The site on divalent-cation tolerance protein CutA poses a mixed chemical problem. Aromatic side chains lie among acidic ones on its strands and loops, so a binder has to cover nonpolar surface while accommodating nearby charges and backbone polar groups. All structures and outcomes described here are computed predictions, and none comes from an experiment.

Target sequence: MSDSDAMTDPNAVSYSNAIVVLCTAPDEASAQNLAAQVLGEKLAACVTLLPGATSLYYWEGKLEQEYEVQLLFKSNTDHQQALLTYIKQHHPYQTPELLVLPVRDGDKDYLSWLNASLL

Starting design, a helical minibinder of 93 residues: SERMEEVKALLAKRDIPEIQKFLAALNLLLRKLDSGDFTEEEVEAIFAEMKAHIQAALEKHPEAKEDYMAMNILTRLAFRKLREARAEREANQ

In silico complex, binder last:
């Protein structure tokens, strides 16, 4: 733990302890099952599912296209590693997309609820 | 399906037992999906087997890193095939 707060450095960016983990699943059933398991383990306070995502990337000179469900896991830094490990362990892919986005700031009532939900 | 066969061919020549086990599980899955003779439990188990074979290949054979993307793409194409098979089953009810 830093003994100096971000408020003593005028150029420092201070983030809330909240995070959003981006992940994709191959179908709605997989996404719903994973979300329910994560919520049951109290590793995320909320999971948003966005069906109808299309992922495009090149491999071996060809444009690959995949139809996916985007998951947004709303959690905090205290649970980050456990959440990532759990998702990887229970995801149908061997190496799923898992990206952690720190939440710079947010509505104070919402952030309070998020942290209380994870106690 | 044409893309599925192209990618399978890249892996068919790999002399790595765990990759060949992955392909065997994939081929079983595809036969079940094509025939319509499958349960969700059976499909889930075969995907889990495919995932375990990928993990074993990467853990036991450093050279299998070159083959990861092919196995990943085949797994994703198999899920697309499952979606198609579910839709066909619902349309025939």
């Amino acid at each position: 733990m830093s003994d100096s707060d971000a408020m003593t450095d005028p150029n420092a960016v201070s983030y809330s302890n909240a995070i959003v983990v981006l992940c994709t699943a191959p179908d709605e059933a997989s996404a719903q099952n994973l979300a329910a398991q994560v919520l049951g383990e109290k590793l995320a306070a909320c999971v948003t599912l966005l069906p109808g995502a299309t992922s495009l990337y090149y491999w071996e000179g060809k444009l690959e296209q995949e139809y996916e469900v985007q998951l947004l896991f709303k959690s905090n830094t205290d649970h980050q590693q456990a959440l990532l490990t759990y998702i990887k362990q229970h995801h149908p892919y061997q190496t799923p997309e898992l990206l952690v986005l720190p939440v710079r700031d947010g509505d104070k009532d919402y952030l309070s609820w998020l942290n209380a939900s994870l106690l | 399906s044409e893309r599925m066969e192209e990618v399978k061919a890249l892996l068919a020549k790999r002399d790595i037992p765990e990759i060949q086990k992955f392909l065997a599980a994939l081929n079983l899955l595809l036969r079940k999906l094509d025939s319509g003779d499958f349960t969700e439990e059976e499909v889930e188990a075969i995907f889990a087997e495919m995932k375990a074979h990928i993990q074993a290949a990467l853990e036991k054979h450093p050279e299998a890193k070159e083959d990861y993307m092919a196995m990943n793409i085949l797994t994703r194409l198999a899920f697309r095939k499952l979606r198609e098979a579910r839709a066909e089953r619902e349309a025939n009810q």

The starting design serves as the current lead until a variant outranks it. Mutations always refer to the binder.

## Design 1: L10Y and R76P

L10, on helix 1, rests against target W59. R76, on helix 4, lies against target E66 and Y93 and forms salt bridges with target E66 and E68. The calculation disfavors the pair of mutations and gives no reliable bound structure. Proline removes the charge and may distort the helix, though its effect cannot be separated from the tyrosine's.

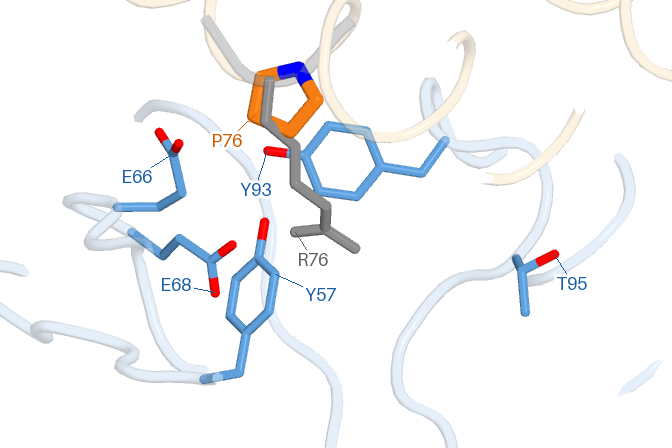
R76P, with the old side chain in gray, the new one in orange, and target Y57, E66, E68, Y93 and T95 in blue. Throughout, dashed lines are the polar contacts of just the one model drawn; the description keeps to bonds found in a majority of the models.

## Design 2: R3W and R86H

R3, on helix 1, touches target W59 and K62 and pairs with target E64, while R86, on helix 4, pairs with target D27. Replacing both is expected to reduce affinity greatly. The binder's placement becomes uncertain, plausibly because two salt bridges are removed at once.

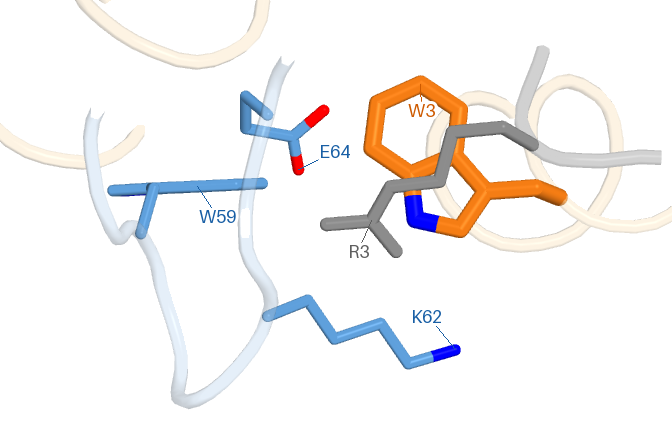
R3W, superimposed on the earlier design's pose, beside target W59, K62 and E64.

## Design 3: Y68F

Binder Y68, on helix 4, touches target T95 and hydrogen-bonds to its backbone. Predicted affinity is essentially unchanged with phenylalanine. The ring still meets T95, but the hydrogen bond goes, as does the salt bridge from binder R76 to target E68. The hydroxyl appears dispensable, and the mutation is not carried forward.

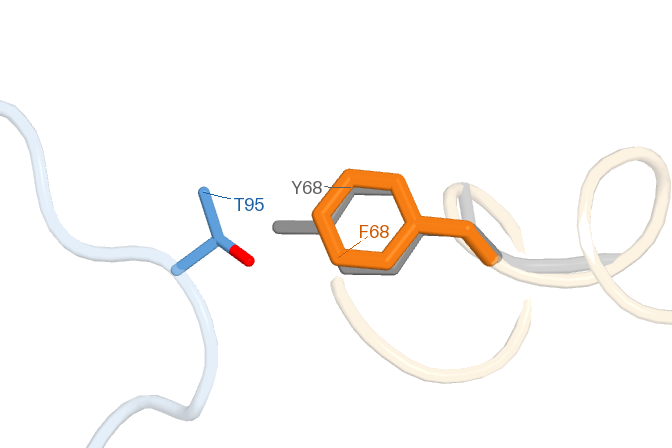
Y68F beside target T95.

## Design 4: F79A

F79, on helix 4, nestles against target P26, P92 and Y93. Shortening it to alanine is strongly disfavored by the calculation, and no dependable complex emerges. This single mutation points to the ring itself: prolines and tyrosine offer broad nonpolar faces that a methyl group probably cannot cover.

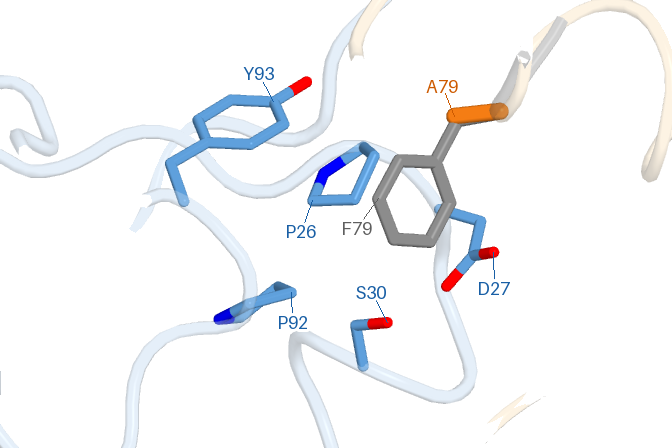
F79A, superimposed on the earlier design's pose, near target P26, P92 and Y93.

## Design 5: E49R and I73F

E49, on helix 3, has no lasting contact with the target, while I73, on helix 4, meets target Y57, W59 and E64. The calculation is about neutral toward this design, so the current lead stays. R49 also finds no partner. F73 keeps target W59 and E64, and binder R80 gains a salt bridge to that glutamate, but binder L10 and A70 lose touch with W59. Gains and losses may cancel.

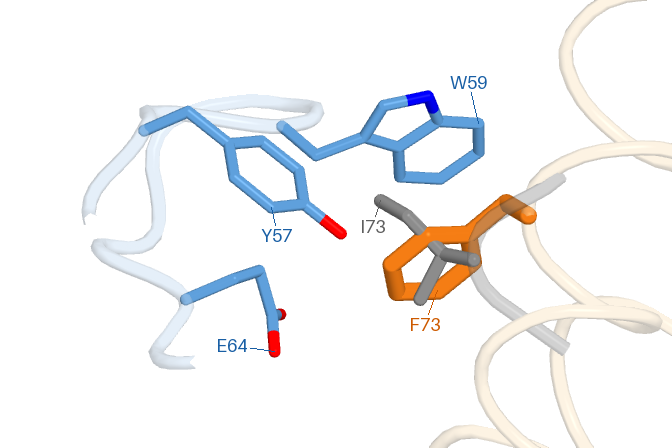
I73F beside target Y57, W59 and E64.

## Design 6: M69V and R76V

On helix 4, M69 touches target W59, and R76 reaches target E66, E68 and Y93. The two valines are expected to reduce affinity, and the binding geometry is left unresolved. Short, uncharged and a poor helix former, valine could be costly at either position.

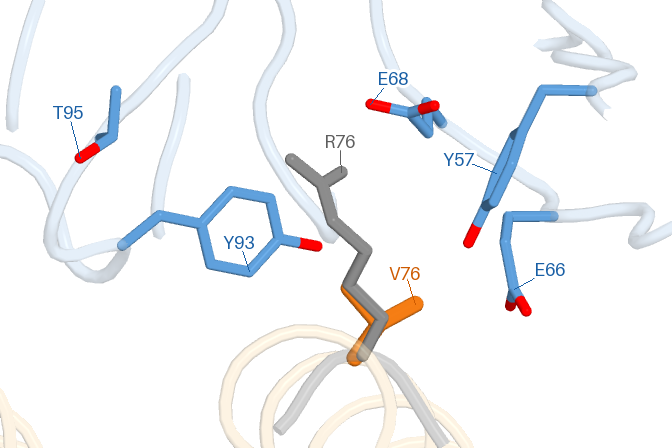
R76V near target E66, E68 and Y93.

## Design 7: V7L and R76A

V7, on helix 1, sits against target W59, and R76 bridges target E66 and E68. This combination is disfavored by the calculation, with no trustworthy arrangement to inspect. Alanine suits a helix, so losing arginine's reach and charge is a likelier common cause than helix distortion, although V7L may contribute.

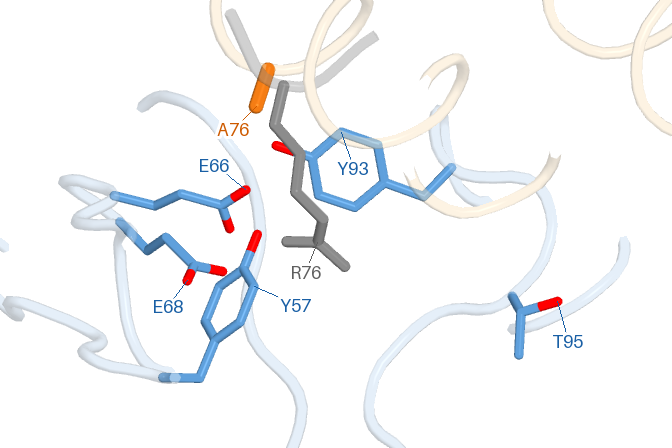
R76A near target E66, E68 and Y93.

## Design 8: Q55Y and M69W

Q55, on helix 3, contacts target Q94, and M69 contacts target W59. Enlarging both to aromatic residues is expected to reduce affinity. Each ring keeps the same partner, while binder Y68 gains target Q94 and binder T75 loses target Y93. These small shifts do not clearly explain the result.

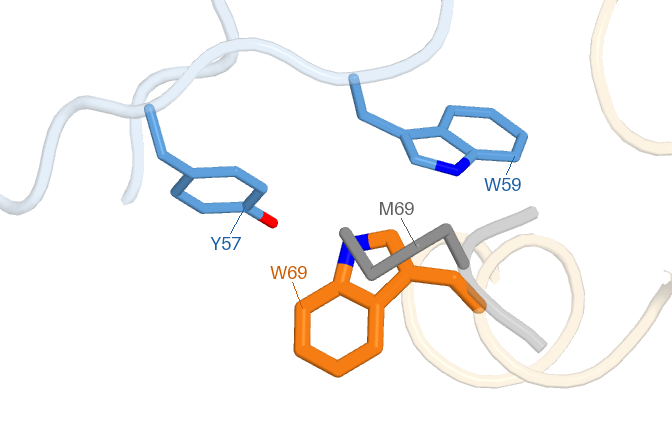
M69W beside target Y57 and W59.

## Design 9: R3L and F79Y

R3 lies along target W59 and K62 and pairs with target E64, while F79 covers target P26, P92 and Y93. The calculation disfavors the design by a wide margin and cannot place it reliably. Leucine forfeits a salt bridge, and the added hydroxyl may fit poorly among the target's rings. Either could be responsible.

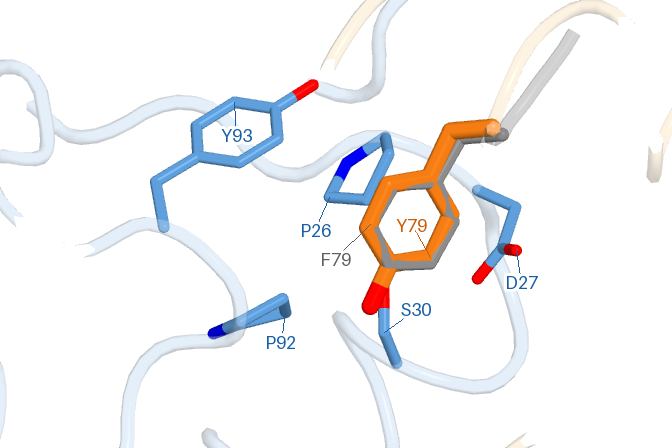
F79Y near target P26, P92 and Y93.

## Design 10: L10R and I73F

L10 and I73 both touch target W59, and I73 also meets target Y57 and E64. Together the mutations are expected to enhance affinity, and both enter the current lead. R10 forms a salt bridge with target E60, F73 lies against target W59 and E64, and binder R80 pairs with E64. Binder M69 and A70 leave W59, and binder E6 loses its bridge to target K62. Because I73F brought no net gain alongside E49R, the new charge pair at position 10 is the likelier source, perhaps with help from the ring.

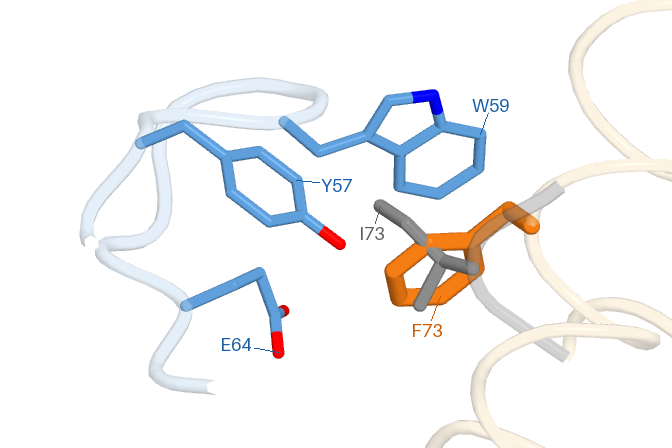
I73F beside target Y57, W59 and E64.

## Design 11: E44A and Y68V

E44, on helix 3, only grazes target N33. Binder Y68 now touches target Q94 and hydrogen-bonds to target T95. The design is favored by the calculation and becomes the current lead. A44 has no persistent contact and V68 just brushes target Q94, which gains a hydrogen bond from binder N72 and loses its packing with binder Q55. A smaller residue at 68 may let this loop settle near N72, but neither mutation is tested alone.

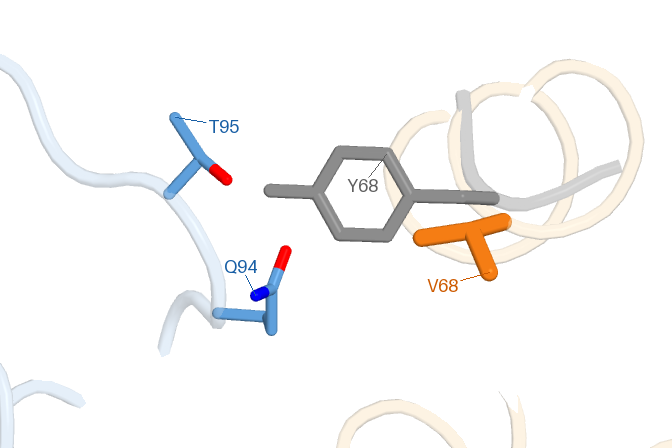
Y68V beside target Q94 and T95.

## Design 12: R10F and F79T

R10 pairs with target E60, and F79 rests on target P26, P92 and Y93. A large reduction in affinity is expected. F10 finds no stable partner, and binder R3 and V7 come off target W59. T79 touches target P26 and Y93 and hydrogen-bonds to the latter, but misses P92. That bond apparently cannot offset the loss of both a ring and a salt bridge.

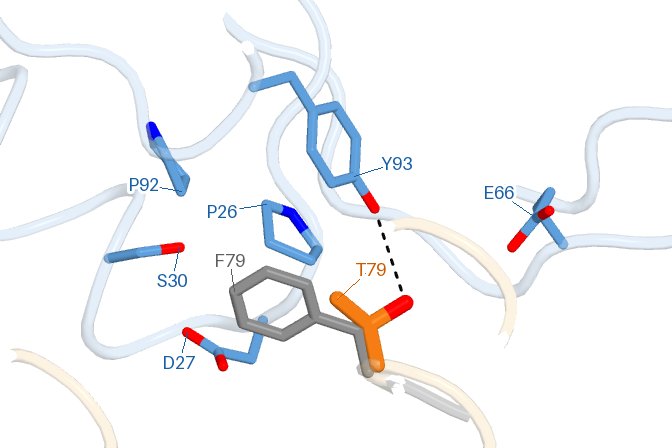
F79T near target P26, P92 and Y93.

## Design 13: Q55S and R76E

Q55 hydrogen-bonds to target Q94, while R76 lies against target E66 and Y93 and pairs with target E68. The calculation disfavors these mutations. S55 scarcely reaches Q94, which also loses its bond to binder N72. E76 hydrogen-bonds to target Y57 but brings negative charge close to target E66, a probable source of repulsion.

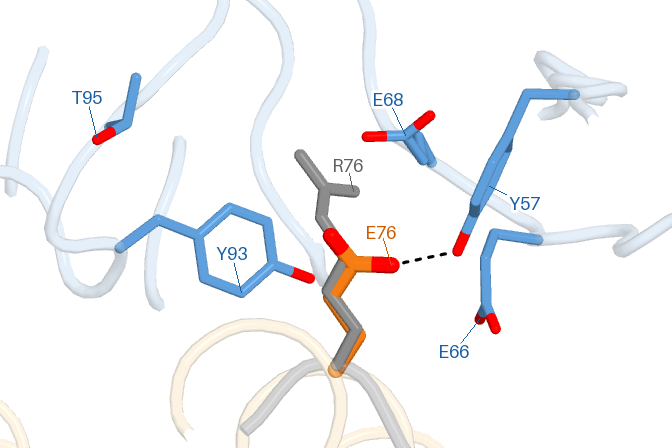
R76E near target Y57, E66, E68 and Y93.

## Design 14: N72D

N72, on helix 4, hydrogen-bonds to target Q94. Exchanging its amide for a carboxylate is expected to enhance affinity, and the mutation joins the current lead. D72 fits against target Y93 and Q94 and hydrogen-bonds to the backbone of target Q94 and T95. Binder K51 gains a bond to the Y93 backbone, and binder L58 and V68 close on Q94, although binder Q55 loses its bond there. The gain belongs to this one mutation, probably because a carboxylate is a good acceptor for neighboring backbone NH groups.

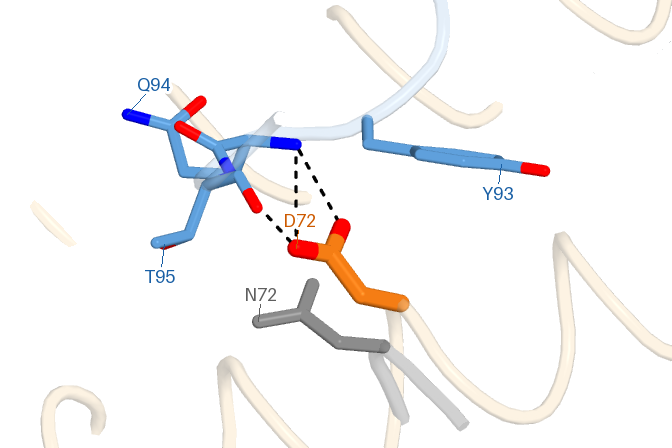
N72D beside target Y93, Q94 and T95.

## Design 15: R76Y and F79K

In the current lead, R76 touches target E66 and Y93, and F79 touches target P26, D27, P92 and Y93. The double mutation is heavily disfavored by the calculation. Y76 keeps both partners and bonds to the backbone of target Y67. K79 bonds to target S30 but retains only P26 of the ring's contacts, and binder R80 loses its bridges to target E64 and E66. The ring and the positive charge apparently cannot trade places.

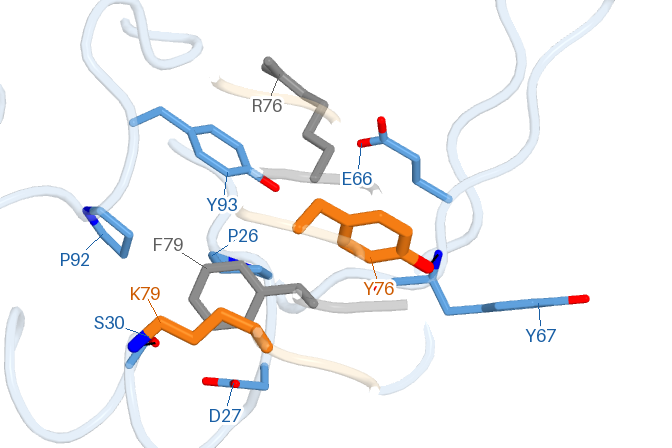
R76Y and F79K near target P26, S30, E66, Y67 and Y93.

## Design 16: D72T and R76W

D72 bonds to the backbone of target Q94 and T95, and R76 lies against target E66 and Y93. Mutating both is expected to reduce affinity sharply. T72 makes no sustained contact, W76 rests on target Y57 and Y93, and binder R3 and V7 lose target W59. The missing backbone bonds and the bulky indole may both shift the binder.

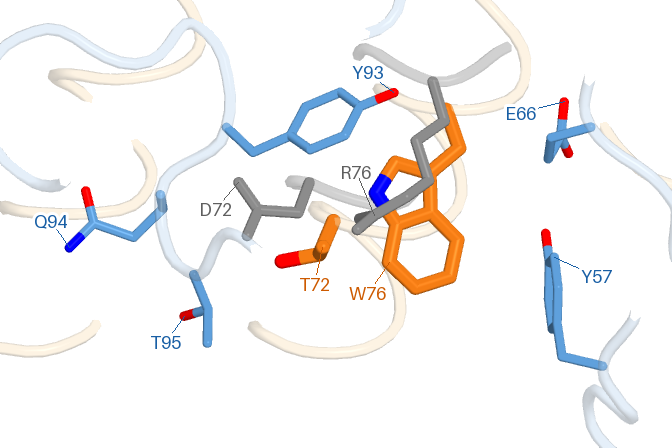
R76W and D72T near target Y57, E66, Y93, Q94 and T95.

## The resulting interface

Design 14 is the best overall. It carries L10R, E44A, Y68V, N72D and I73F, and the calculation favors it greatly over the starting design.

Final sequence: SERMEEVKARLAKRDIPEIQKFLAALNLLLRKLDSGDFTEEEVAAIFAEMKAHIQAALEKHPEAKEDVMAMDFLTRLAFRKLREARAEREANQ

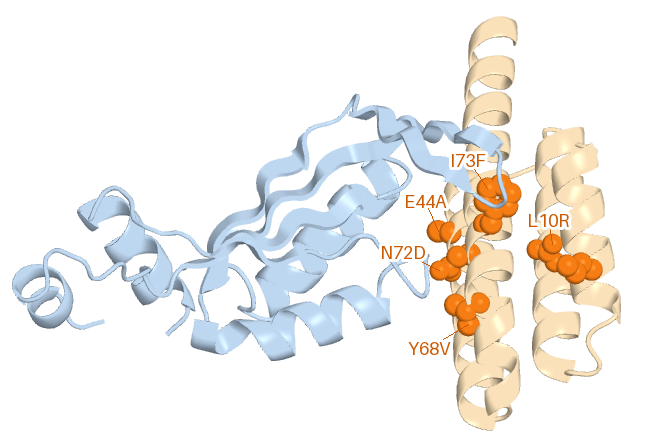
The final complex, with the target in pale blue, the binder in pale orange and the side chains that differ from the start as orange spheres.

The predictions favor a binder whose helix 4 holds the loop around target Y93, with phenylalanine at 79 against the prolines and tyrosine, and aspartate at 72 facing the backbone. Binder K51 adds backbone hydrogen bonds from helix 3, and aliphatic residues at binder positions 54, 58 and 68 surround target Q94. A second patch forms where binder R3, V7 and F73 cover target W59.

Around these patches, the predictions favor arginines facing the target's acids: binder R3 with target E64, R10 with E60, R76 beside E66, R80 with E64 and E66, and R86 with D27. They argue against shrinking F79 and, less directly, against making it polar or stripping away these positive charges. Every design that replaces R76 is disfavored, although each carries a second mutation. Added bulk alone, as at binder positions 55 and 69, brings no predicted benefit.